Nanobody substitutions against the toxin RelE

The target is the addiction module toxin RelE from Cyanophyceae.

Target sequence: MTEDPFFIELTKNYSPAEVEEIRTYLTEWAAATYLSVSHNILDHAERKQIDPLKLLRKAHNFNKKGATRIPRRGFRDDDSAVYRKNNEYLIIRVDQFGNEKIVTYGVNRNV

Starting nanobody, numbered sequentially rather than by an antibody scheme: EVQLVESGGGLVKPGGSLRLSCAASGFAVSENQMFWFRQAPGKEREFVSAIFPGGLPFYADSVKGRFTISRDNAKNSLYLQMNSLRAEDTAVYYCVTRAFLGGPYSKYWGQGTLVTVSS

In silico complex, binder last:
């Protein structure tokens, strides 16, 4: 059976309980332009120099209520939006089934 | 202008080795995820290997232990060392980058190099 090498890398240094927590969070994300959701998370964690589980927890705990919703411009004029609150942002896309999926989370130091 | 030019493909017997090269221009291989994909006749393109900007490599199960991805940042080039080749490795191999190069995110593909593993 073929296993996603990005998932293997993402989870190799976490406890079984932490792996199950990660599995739960991964269902909230889309692969977007990546090969898999795990690929997306690894790339973002590397770019942000943040522990992947910490990244997932921050995205999961982002409360869209009270955030400024900004339609996404210039990349795709589709069902996506940036939610901004304080110096945090969350980018959400609606999939083919109408479900909201996270494609990006970050912290804008100077934005 | 992004360009990816693969080379090093050819005919090799089972158990043999080949080294593929990919010369990149228009972006830095050190700053972008680099990939090898392959497409066998009648099949969809499939993931073979990747290397992240920090140097972390990834492999499909079917090639792990036999193939090694590497890069030379000074030459702006990507490599795939293929050992213990099997008939099922026969495919066109593509150098690919995933990059945000002044516009929307895109994957950029080379033209491919053919590897044939046959007796």
């Amino acid at each position: 059976m073929t296993e996603d090498p990005f998932f293997i890398e993402l989870t190799k240094n976490y406890s079984p309980a932490e792996v199950e927590e990660i599995r739960t969070y991964l269902t909230e994300w889309a692969a977007a332009t990546y090969l898999s959701v795990s690929h997306n998370i690894l790339d973002h964690a590397e770019r942000k120099q943040i522990d992947p589980l910490k990244l997932l927890r921050k995205a999961h705990n982002f409360n869209k209520k009270g955030a400024t919703r900004i339609p996404r411009r210039g990349f795709r004029d589709d069902d996506s939006a940036v939610y901004r609150k304080n110096n945090e942002y969350l980018i959400i896309r609606v999939d083919q089934f109408g479900n909201e999926k996270i494609v990006t989370y970050g912290v804008n130091r100077n934005v | 202008e992004v360009q990816l030019v693969e080379s090093g493909g050819g005919l090799v017997k089972p158990g043999g080795s080949l080294r593929l090269s990919c010369a990149a221009s228009g972006f830095a291989v050190s700053e972008n995820q680099m990939f090898w994909f392959r497409q066998a006749p009648g099949k969809e393109r499939e993931f073979v290997s990747a290397i992240f900007p920090g140097g972390l490599p990834f492999y499909a199960d079917s090639v792990k232990g036999r193939f090694t991805i590497s890069r030379d940042n000074a030459k702006n080039s990507l490599y795939l060392q293929m050992n213990s080749l099997r008939a099922e490795d026969t495919a066109v191999y593509y150098c690919v980058t995933r990059a945000f190069l002044g516009g929307p995110y895109s994957k950029y593909w080379g033209q491919g190099t053919l590897v044939t593993v046959s007796s």

Every structure and every judgment of binding here comes from computation, not from experimental measurement.

Design 1. Will Phe58→Leu in CDR2, together with Lys107→Ser in CDR3, let the binder engage the target more strongly? Result: No, less strongly, according to the prediction. In the starting design, Phe58 rests against the target's Pro5, Phe6, Glu9 and Leu42, while Lys107 only grazes target Thr33. The variant cannot be placed reliably on the target. Position 58 has more contact to lose, but the two substitutions come together, so neither can take the blame alone. The starting design remains the reference, meaning the best design so far, on which each new one is built.

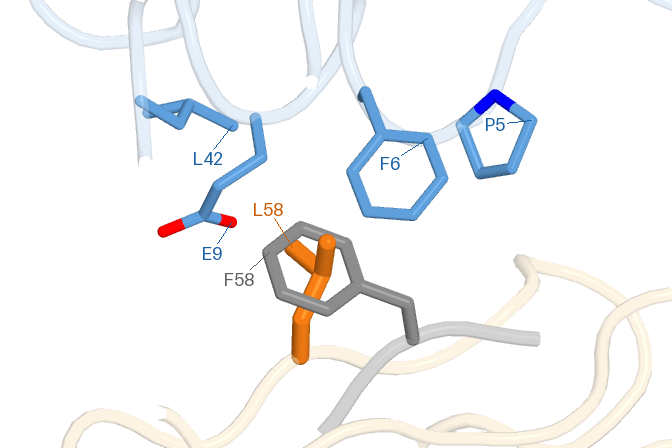
Phe58→Leu beside target Pro5, Phe6, Glu9 and Leu42, with the old side chain in gray, the new one in orange and the target's residues in blue. These views use one predicted model apiece and draw its polar contacts as dashes; the text follows the consensus of the predictions, so the two can differ.

Design 2. Does Gly54→Leu in CDR2 improve, impair or maintain binding? Result: It likely maintains it. Gly54 forms a backbone hydrogen bond with Glu46, on a target helix. Leucine keeps that bond and adds side-chain contact with the same glutamate. There seems to be room for a larger residue, but filling it brings no clear benefit here, and the reference is unchanged.

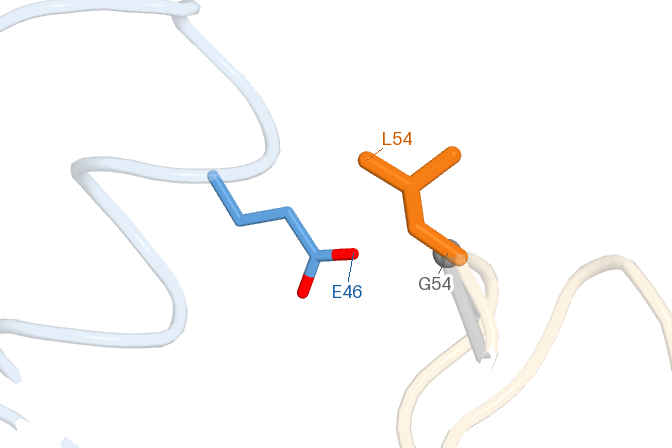
Gly54→Leu next to target Glu46.

Design 3. Does the variant with Gln33→Arg in CDR1 bind the target less well than the reference? Result: Yes, it is predicted to bind less well. The binder's Gln33 hydrogen-bonds to His39 and Asp43 on a target helix, and with arginine no dependable binding arrangement emerges. A positive charge near an aspartate may look attractive, but the longer arginine probably cannot reproduce the geometry of glutamine's amide. Gln33 stays.

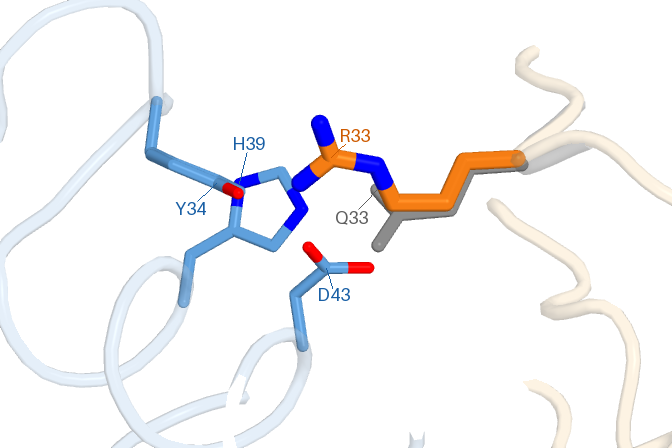
Gln33→Arg overlaid on the earlier design's pose, with target Tyr34, His39 and Asp43.

Design 4. Would Gln33→Leu hurt how this binder sticks to the target? Result: Yes, it is predicted to hurt. Leucine is close to glutamine in size, but its side chain cannot hydrogen-bond to target His39 or Asp43, and the modelled complex becomes uncertain. This suggests that the site needs polar bonding as well as a filled space. The substitution is dropped.

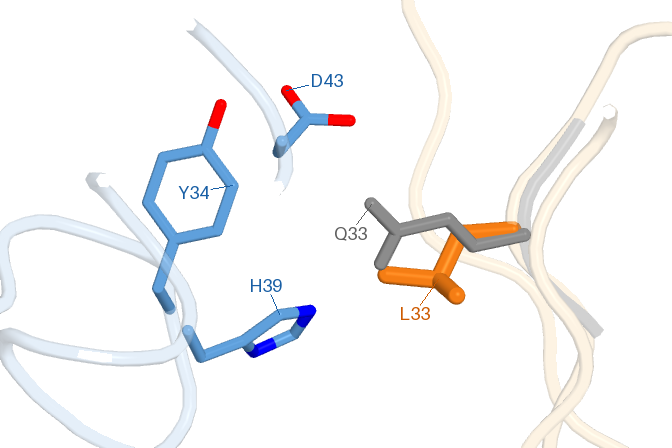
Gln33→Leu superimposed on the earlier design's pose, near target Tyr34, His39 and Asp43.

Design 5. Will Phe52→Leu in CDR2 give the binder a stronger hold on the target? Result: No, the computed hold is weaker. Phe52 lies against the target's Phe6, His39, Leu42 and Glu46, bridging two helical stretches. The leucine variant has no well-defined placement. Leucine is still hydrophobic, but it presumably cannot cover this surface as a broad, flat ring does. The reference keeps Phe52.

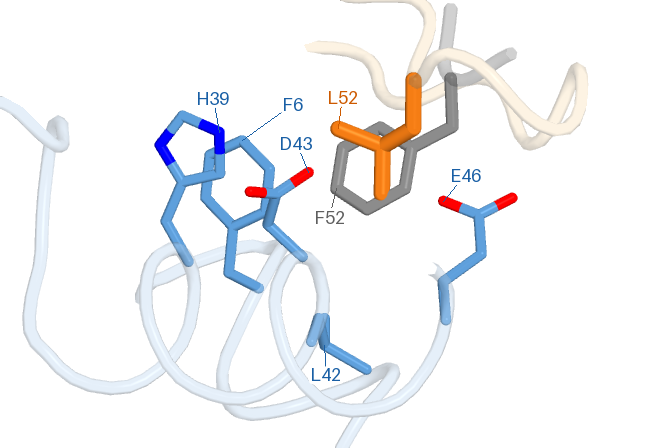
Phe52→Leu among target Phe6, His39, Leu42, Asp43 and Glu46.

Design 6. Should we expect Phe52→Tyr to improve, impair or maintain binding? Result: It likely impairs it. Tyrosine retains the ring that meets target Phe6, His39, Leu42 and Glu46, yet the prediction no longer settles on a trustworthy complex. The only addition is a hydroxyl, which may crowd the site or be buried without a hydrogen-bond partner. Phenylalanine is retained.

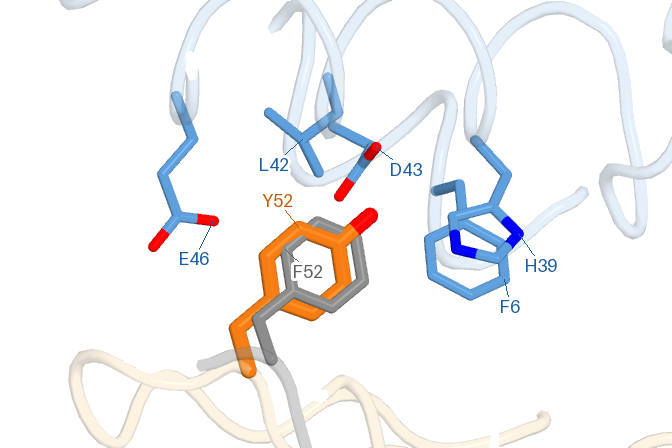
Phe52→Tyr with target Phe6, His39, Leu42, Asp43 and Glu46.

Design 7. Does the variant with Arg98→Val in CDR3 bind less well than the reference? Result: Yes, less well, as modelled. Arg98 reaches a target loop, where it hydrogen-bonds to Thr33 and Tyr34 and also lies against Tyr34. With valine, the binder's position is in doubt. A short, nonpolar side chain cannot make those bonds and probably falls short of the loop, so Arg98 stays.

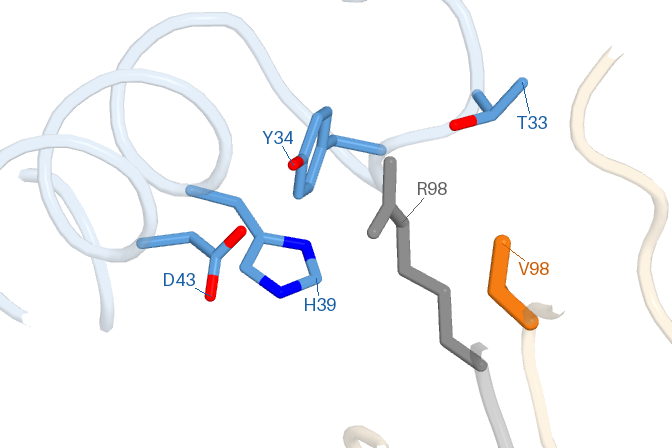
Arg98→Val near target Thr33, Tyr34, His39 and Asp43.

Design 8. Would Lys107→Phe in CDR3 hurt the binder's grip? Result: No, it is actually expected to help. Where lysine only brushes target Thr33, phenylalanine settles against target Leu35, and the binder's Arg98 gains close contact with Thr33. That exposed loop leucine already meets the binder's framework residues Phe37 and Phe47, so the new ring plausibly extends a hydrophobic cluster. This design becomes the reference, and Phe107 is carried forward.

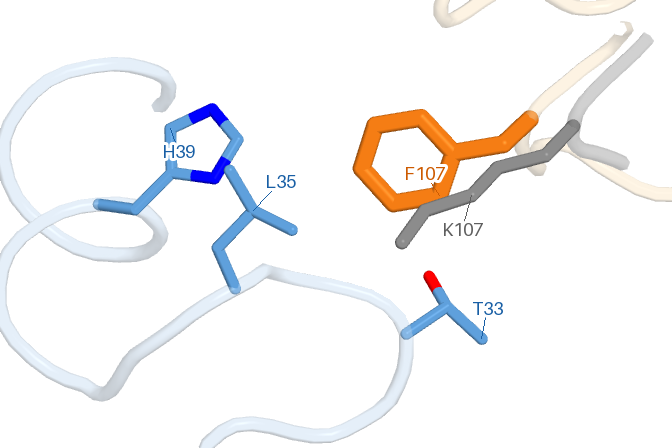
Lys107→Phe beside target Thr33, Leu35 and His39.

Design 9. Will Phe58→Gln let the binder engage the target more strongly? Result: No, it is predicted to engage far less strongly. Phe58 covers a mostly nonpolar patch formed by target Pro5, Phe6 and Leu42, along with Glu9. The glutamine variant yields no credible bound structure. Its polar amide is probably a poor partner for those hydrocarbon surfaces, and it is not adopted.

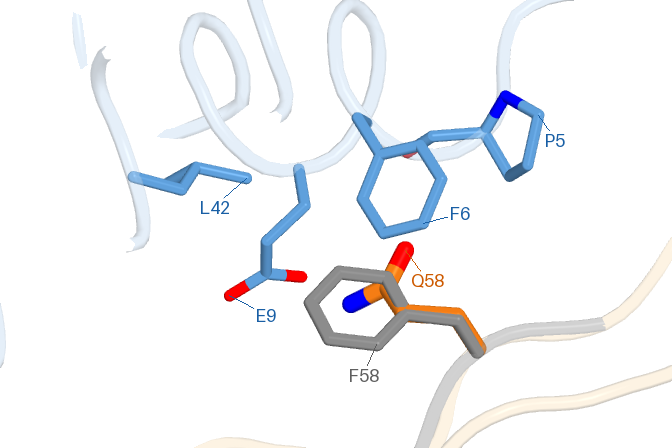
Phe58→Gln laid onto the earlier design's pose, with target Pro5, Phe6, Glu9 and Leu42.

Design 10. Is binding improved, impaired or maintained by Phe52→Val? Result: It is likely impaired, and severely. The variant cannot be positioned with any certainty. Valine is short and branches near the backbone, so it is unlikely to span target Phe6, His39, Leu42 and Glu46 as the ring does. As with leucine, hydrophobic character alone appears insufficient. The reference stands.

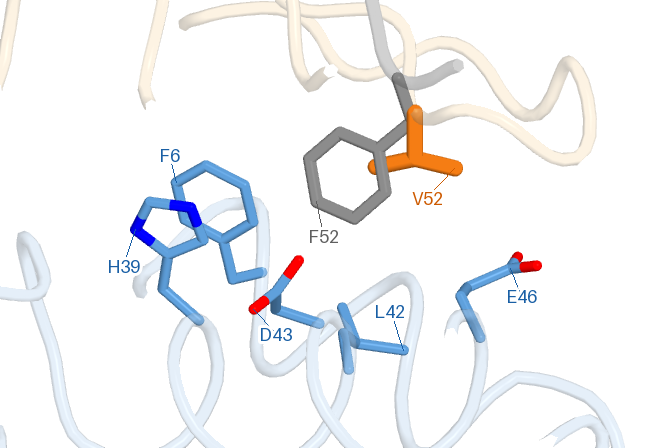
Phe52→Val amid target Phe6, His39, Leu42, Asp43 and Glu46.

Design 11. Does the Phe58→Asp variant bind the target less well than the reference? Result: Yes, far less well in the prediction. There is no reliable complex to inspect, but the old contacts suggest a reason. Aspartate would bring a negative charge against the target's nonpolar Pro5, Phe6 and Leu42, where shedding water is costly, and close to the similarly charged Glu9. The substitution is set aside.

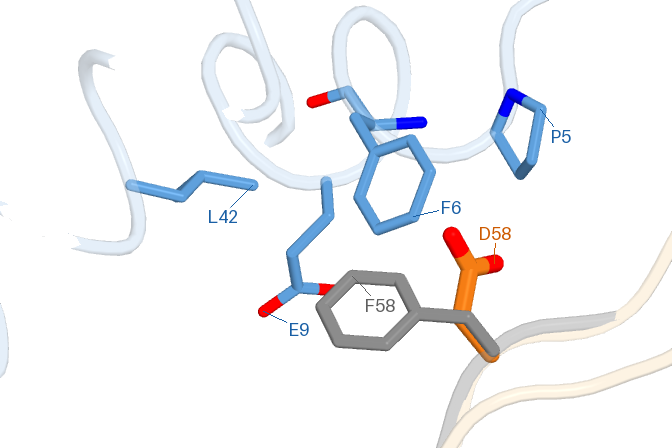
Phe58→Asp overlaid on the earlier design's pose, beside target Pro5, Phe6, Glu9 and Leu42.

Design 12. Would Phe52→Glu hurt how the binder sticks? Result: Yes, it is predicted to hurt badly. The ring that touches target Phe6, His39, Leu42 and Glu46 is gone, and no convincing binding mode remains. Glutamate probably gives up hydrophobic contact while also meeting repulsion from the target's Glu46 and nearby Asp43. Phe52 is kept.

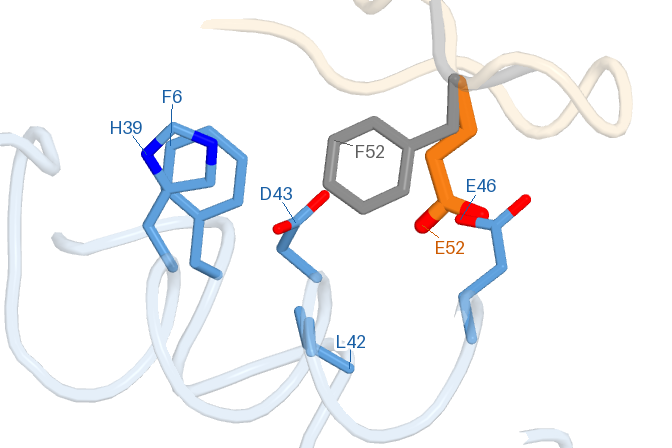
Phe52→Glu superimposed on the earlier design's pose, with target Phe6, His39, Leu42, Asp43 and Glu46.

Design 13. Will Gly54→Leu and Pro57→Leu, both in CDR2, let the binder engage more strongly? Result: Yes, more strongly, as computed. In the current reference Gly54 hardly reaches target Glu46, whereas Leu54 lies against it and bonds to it through the backbone. Position 57 makes no lasting target contact before or after. Elsewhere, the binder's Pro104 meets target Phe75 and its Tyr105 hydrogen-bonds to target Arg47. Less favorably, the binder's Arg98 comes near that same positive arginine and stops pressing on target Thr33, and framework Phe47 loses target Leu35.

Gly54→Leu alone makes little difference in design 2, so removing the proline may let the loop settle differently. That comparison uses an earlier reference, however, and the credit belongs to the pair. Both substitutions enter the new reference.

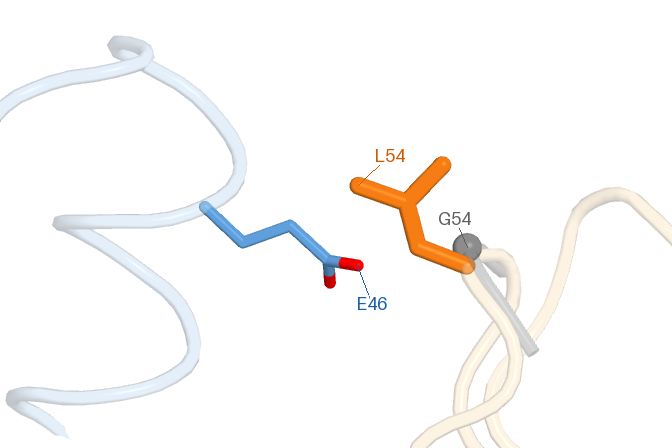
Gly54→Leu alongside target Glu46.

Design 14. Does Gln33→Ile improve, impair or maintain binding? Result: It likely impairs it greatly. In this reference, the binder's Gln33 both rests against target His39 and hydrogen-bonds to His39 and Asp43. The isoleucine variant finds no secure placement. Like leucine, it offers no polar group to these partners, which again points to the importance of the amide. The reference does not change.

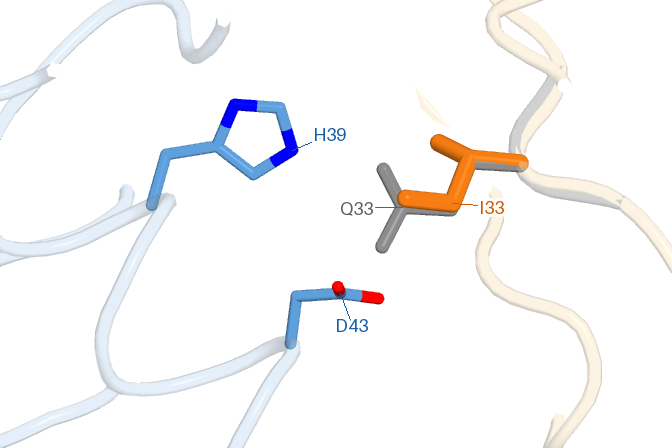
Gln33→Ile laid onto the earlier design's pose, near target His39 and Asp43.

Design 15. Does the variant with Arg98→Tyr and Phe107→Trp, both in CDR3, bind less well than the reference? Result: No, it is predicted to bind about as well. Tyr98 preserves the hydrogen bond to target Thr33 and the contact with Tyr34, adds packing against Thr33, and removes the positive charge near target Arg47. Trp107 keeps the contact with target Leu35, reaches His39 and hydrogen-bonds to the backbone of Thr33. The pair is tolerated, but these contacts do not explain why it brings no gain. Neither substitution is carried forward.

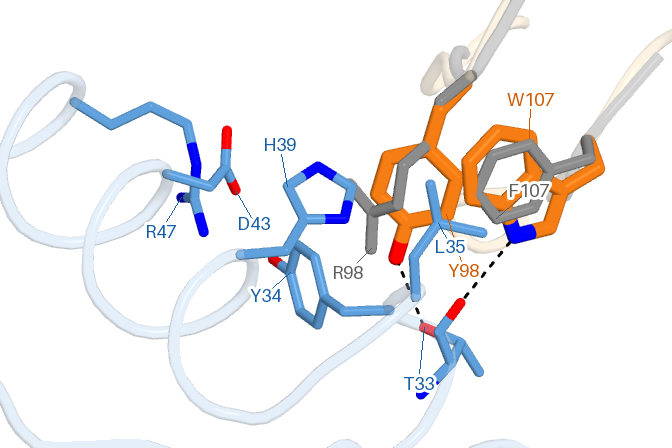
Arg98→Tyr and Phe107→Trp with target Thr33, Tyr34, Leu35, His39, Asp43 and Arg47.

Design 16. Would Phe58→Ile hurt the binder's hold on the target? Result: No, the prediction is that it helps. In the reference, Phe58 touches target Phe6, Glu9 and Leu42. Isoleucine keeps Phe6 and Glu9 and trades Leu42 for Pro5. The binder's Gly55 also gains a backbone hydrogen bond to target Glu46, although its Phe35 and Phe37 lose contact with target Leu35. A ring is apparently not required at position 58, and a compact, branched hydrophobic residue may let CDR2 sit more comfortably against the helices. This design becomes the reference.

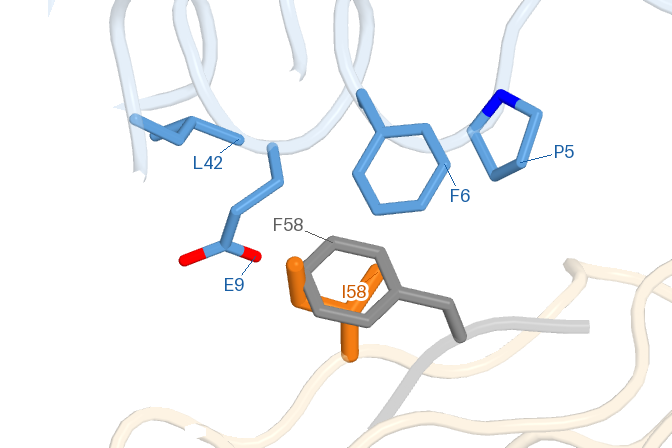
Phe58→Ile beside target Pro5, Phe6, Glu9 and Leu42.

Design 17. Will Gln33→Lys make the binder engage the target more strongly? Result: No, far less strongly, as modelled. The variant has no dependable bound arrangement. Lysine could in principle pair with target Asp43, but it can only donate hydrogen bonds, whereas glutamine can both donate and accept. As with arginine, a long, positive side chain seems unable to replace the bridge between target His39 and Asp43. Gln33 remains.

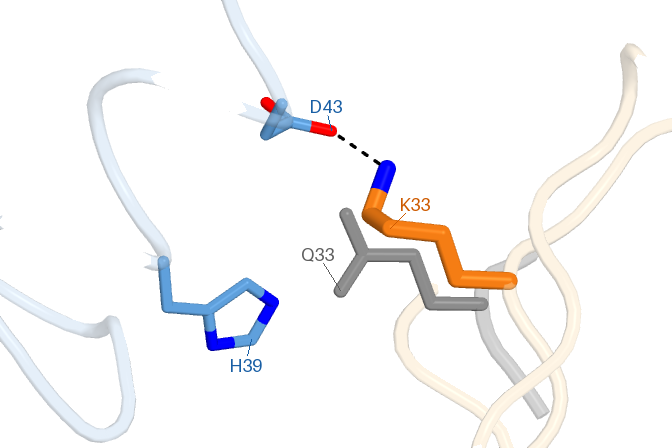
Gln33→Lys next to target His39 and Asp43.

Design 18. Do Leu54→Gln in CDR2 and Arg98→Tyr in CDR3 together improve, impair or maintain binding? Result: They likely impair it. Leu54 contacts target Glu46 and Gln49 and makes a backbone hydrogen bond to Glu46. Gln54 still touches Glu46 but loses both the bond and Gln49. Tyr98 keeps arginine's bond to target Thr33 and its contact with Tyr34, and also leans on Thr33. The visible losses make position 54 the likelier cause, though neither substitution is tested alone. Both are left out.

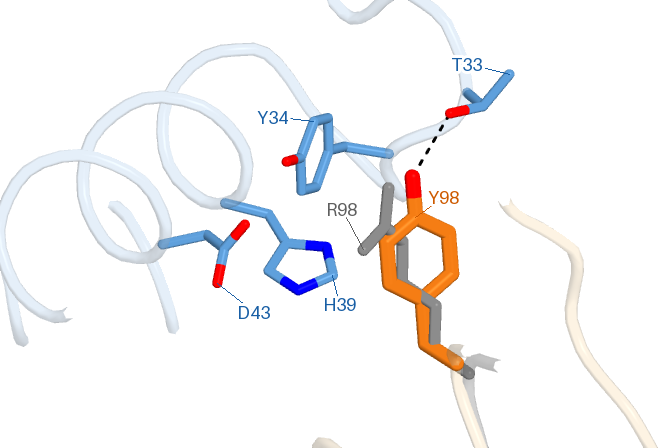
Arg98→Tyr near target Thr33, Tyr34, His39 and Asp43.

The best of the series is design 16, which carries Gly54→Leu, Pro57→Leu, Phe58→Ile and Lys107→Phe. It is predicted to bind far better than the starting design, and its interface is modelled with confidence.

Final sequence: EVQLVESGGGLVKPGGSLRLSCAASGFAVSENQMFWFRQAPGKEREFVSAIFPLGLLIYADSVKGRFTISRDNAKNSLYLQMNSLRAEDTAVYYCVTRAFLGGPYSFYWGQGTLVTVSS

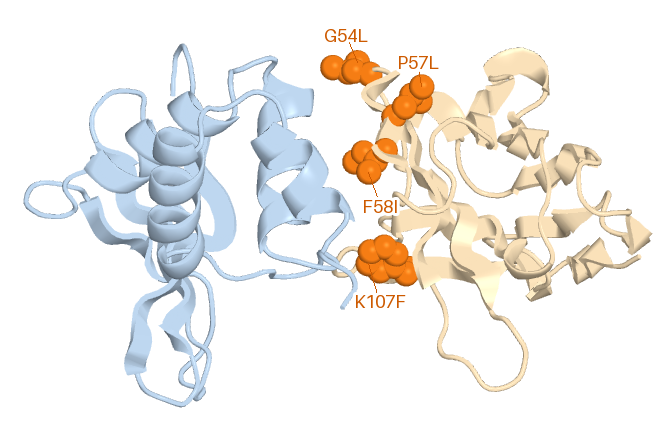
The whole final complex, with the target in pale blue, the binder in pale orange and the side chains that differ from the start as orange spheres.

What, then, does this target want from a binder? On its helical face, the predictions favor glutamine at binder position 33, bonding to target His39 and Asp43, and phenylalanine at 52, spanning target Phe6, His39, Leu42 and Glu46. Every replacement tried at either position fares worse. At 58 they favor a hydrophobic side chain against target Pro5, Phe6 and Glu9, with isoleucine ahead of phenylalanine. Leucines at 54 and 57 are favored as a pair, and in the best design the backbone at 54 and 55 hydrogen-bonds to target Glu46.

At the target's loop, the predictions favor phenylalanine over lysine at binder position 107, against target Leu35. Position 98 appears to need a long side chain that can hydrogen-bond to target Thr33 and lie against Tyr34. Arginine serves, and tyrosine does about as well when accompanied by Trp107.

The predictions argue against aliphatic or positively charged residues at binder position 33, against smaller, acidic or hydroxyl-bearing replacements at 52, against polar or acidic residues at 58, and against a short nonpolar residue at 98. They also caution that added contacts, or a charge opposite to that of a target neighbor, do not by themselves make a design better.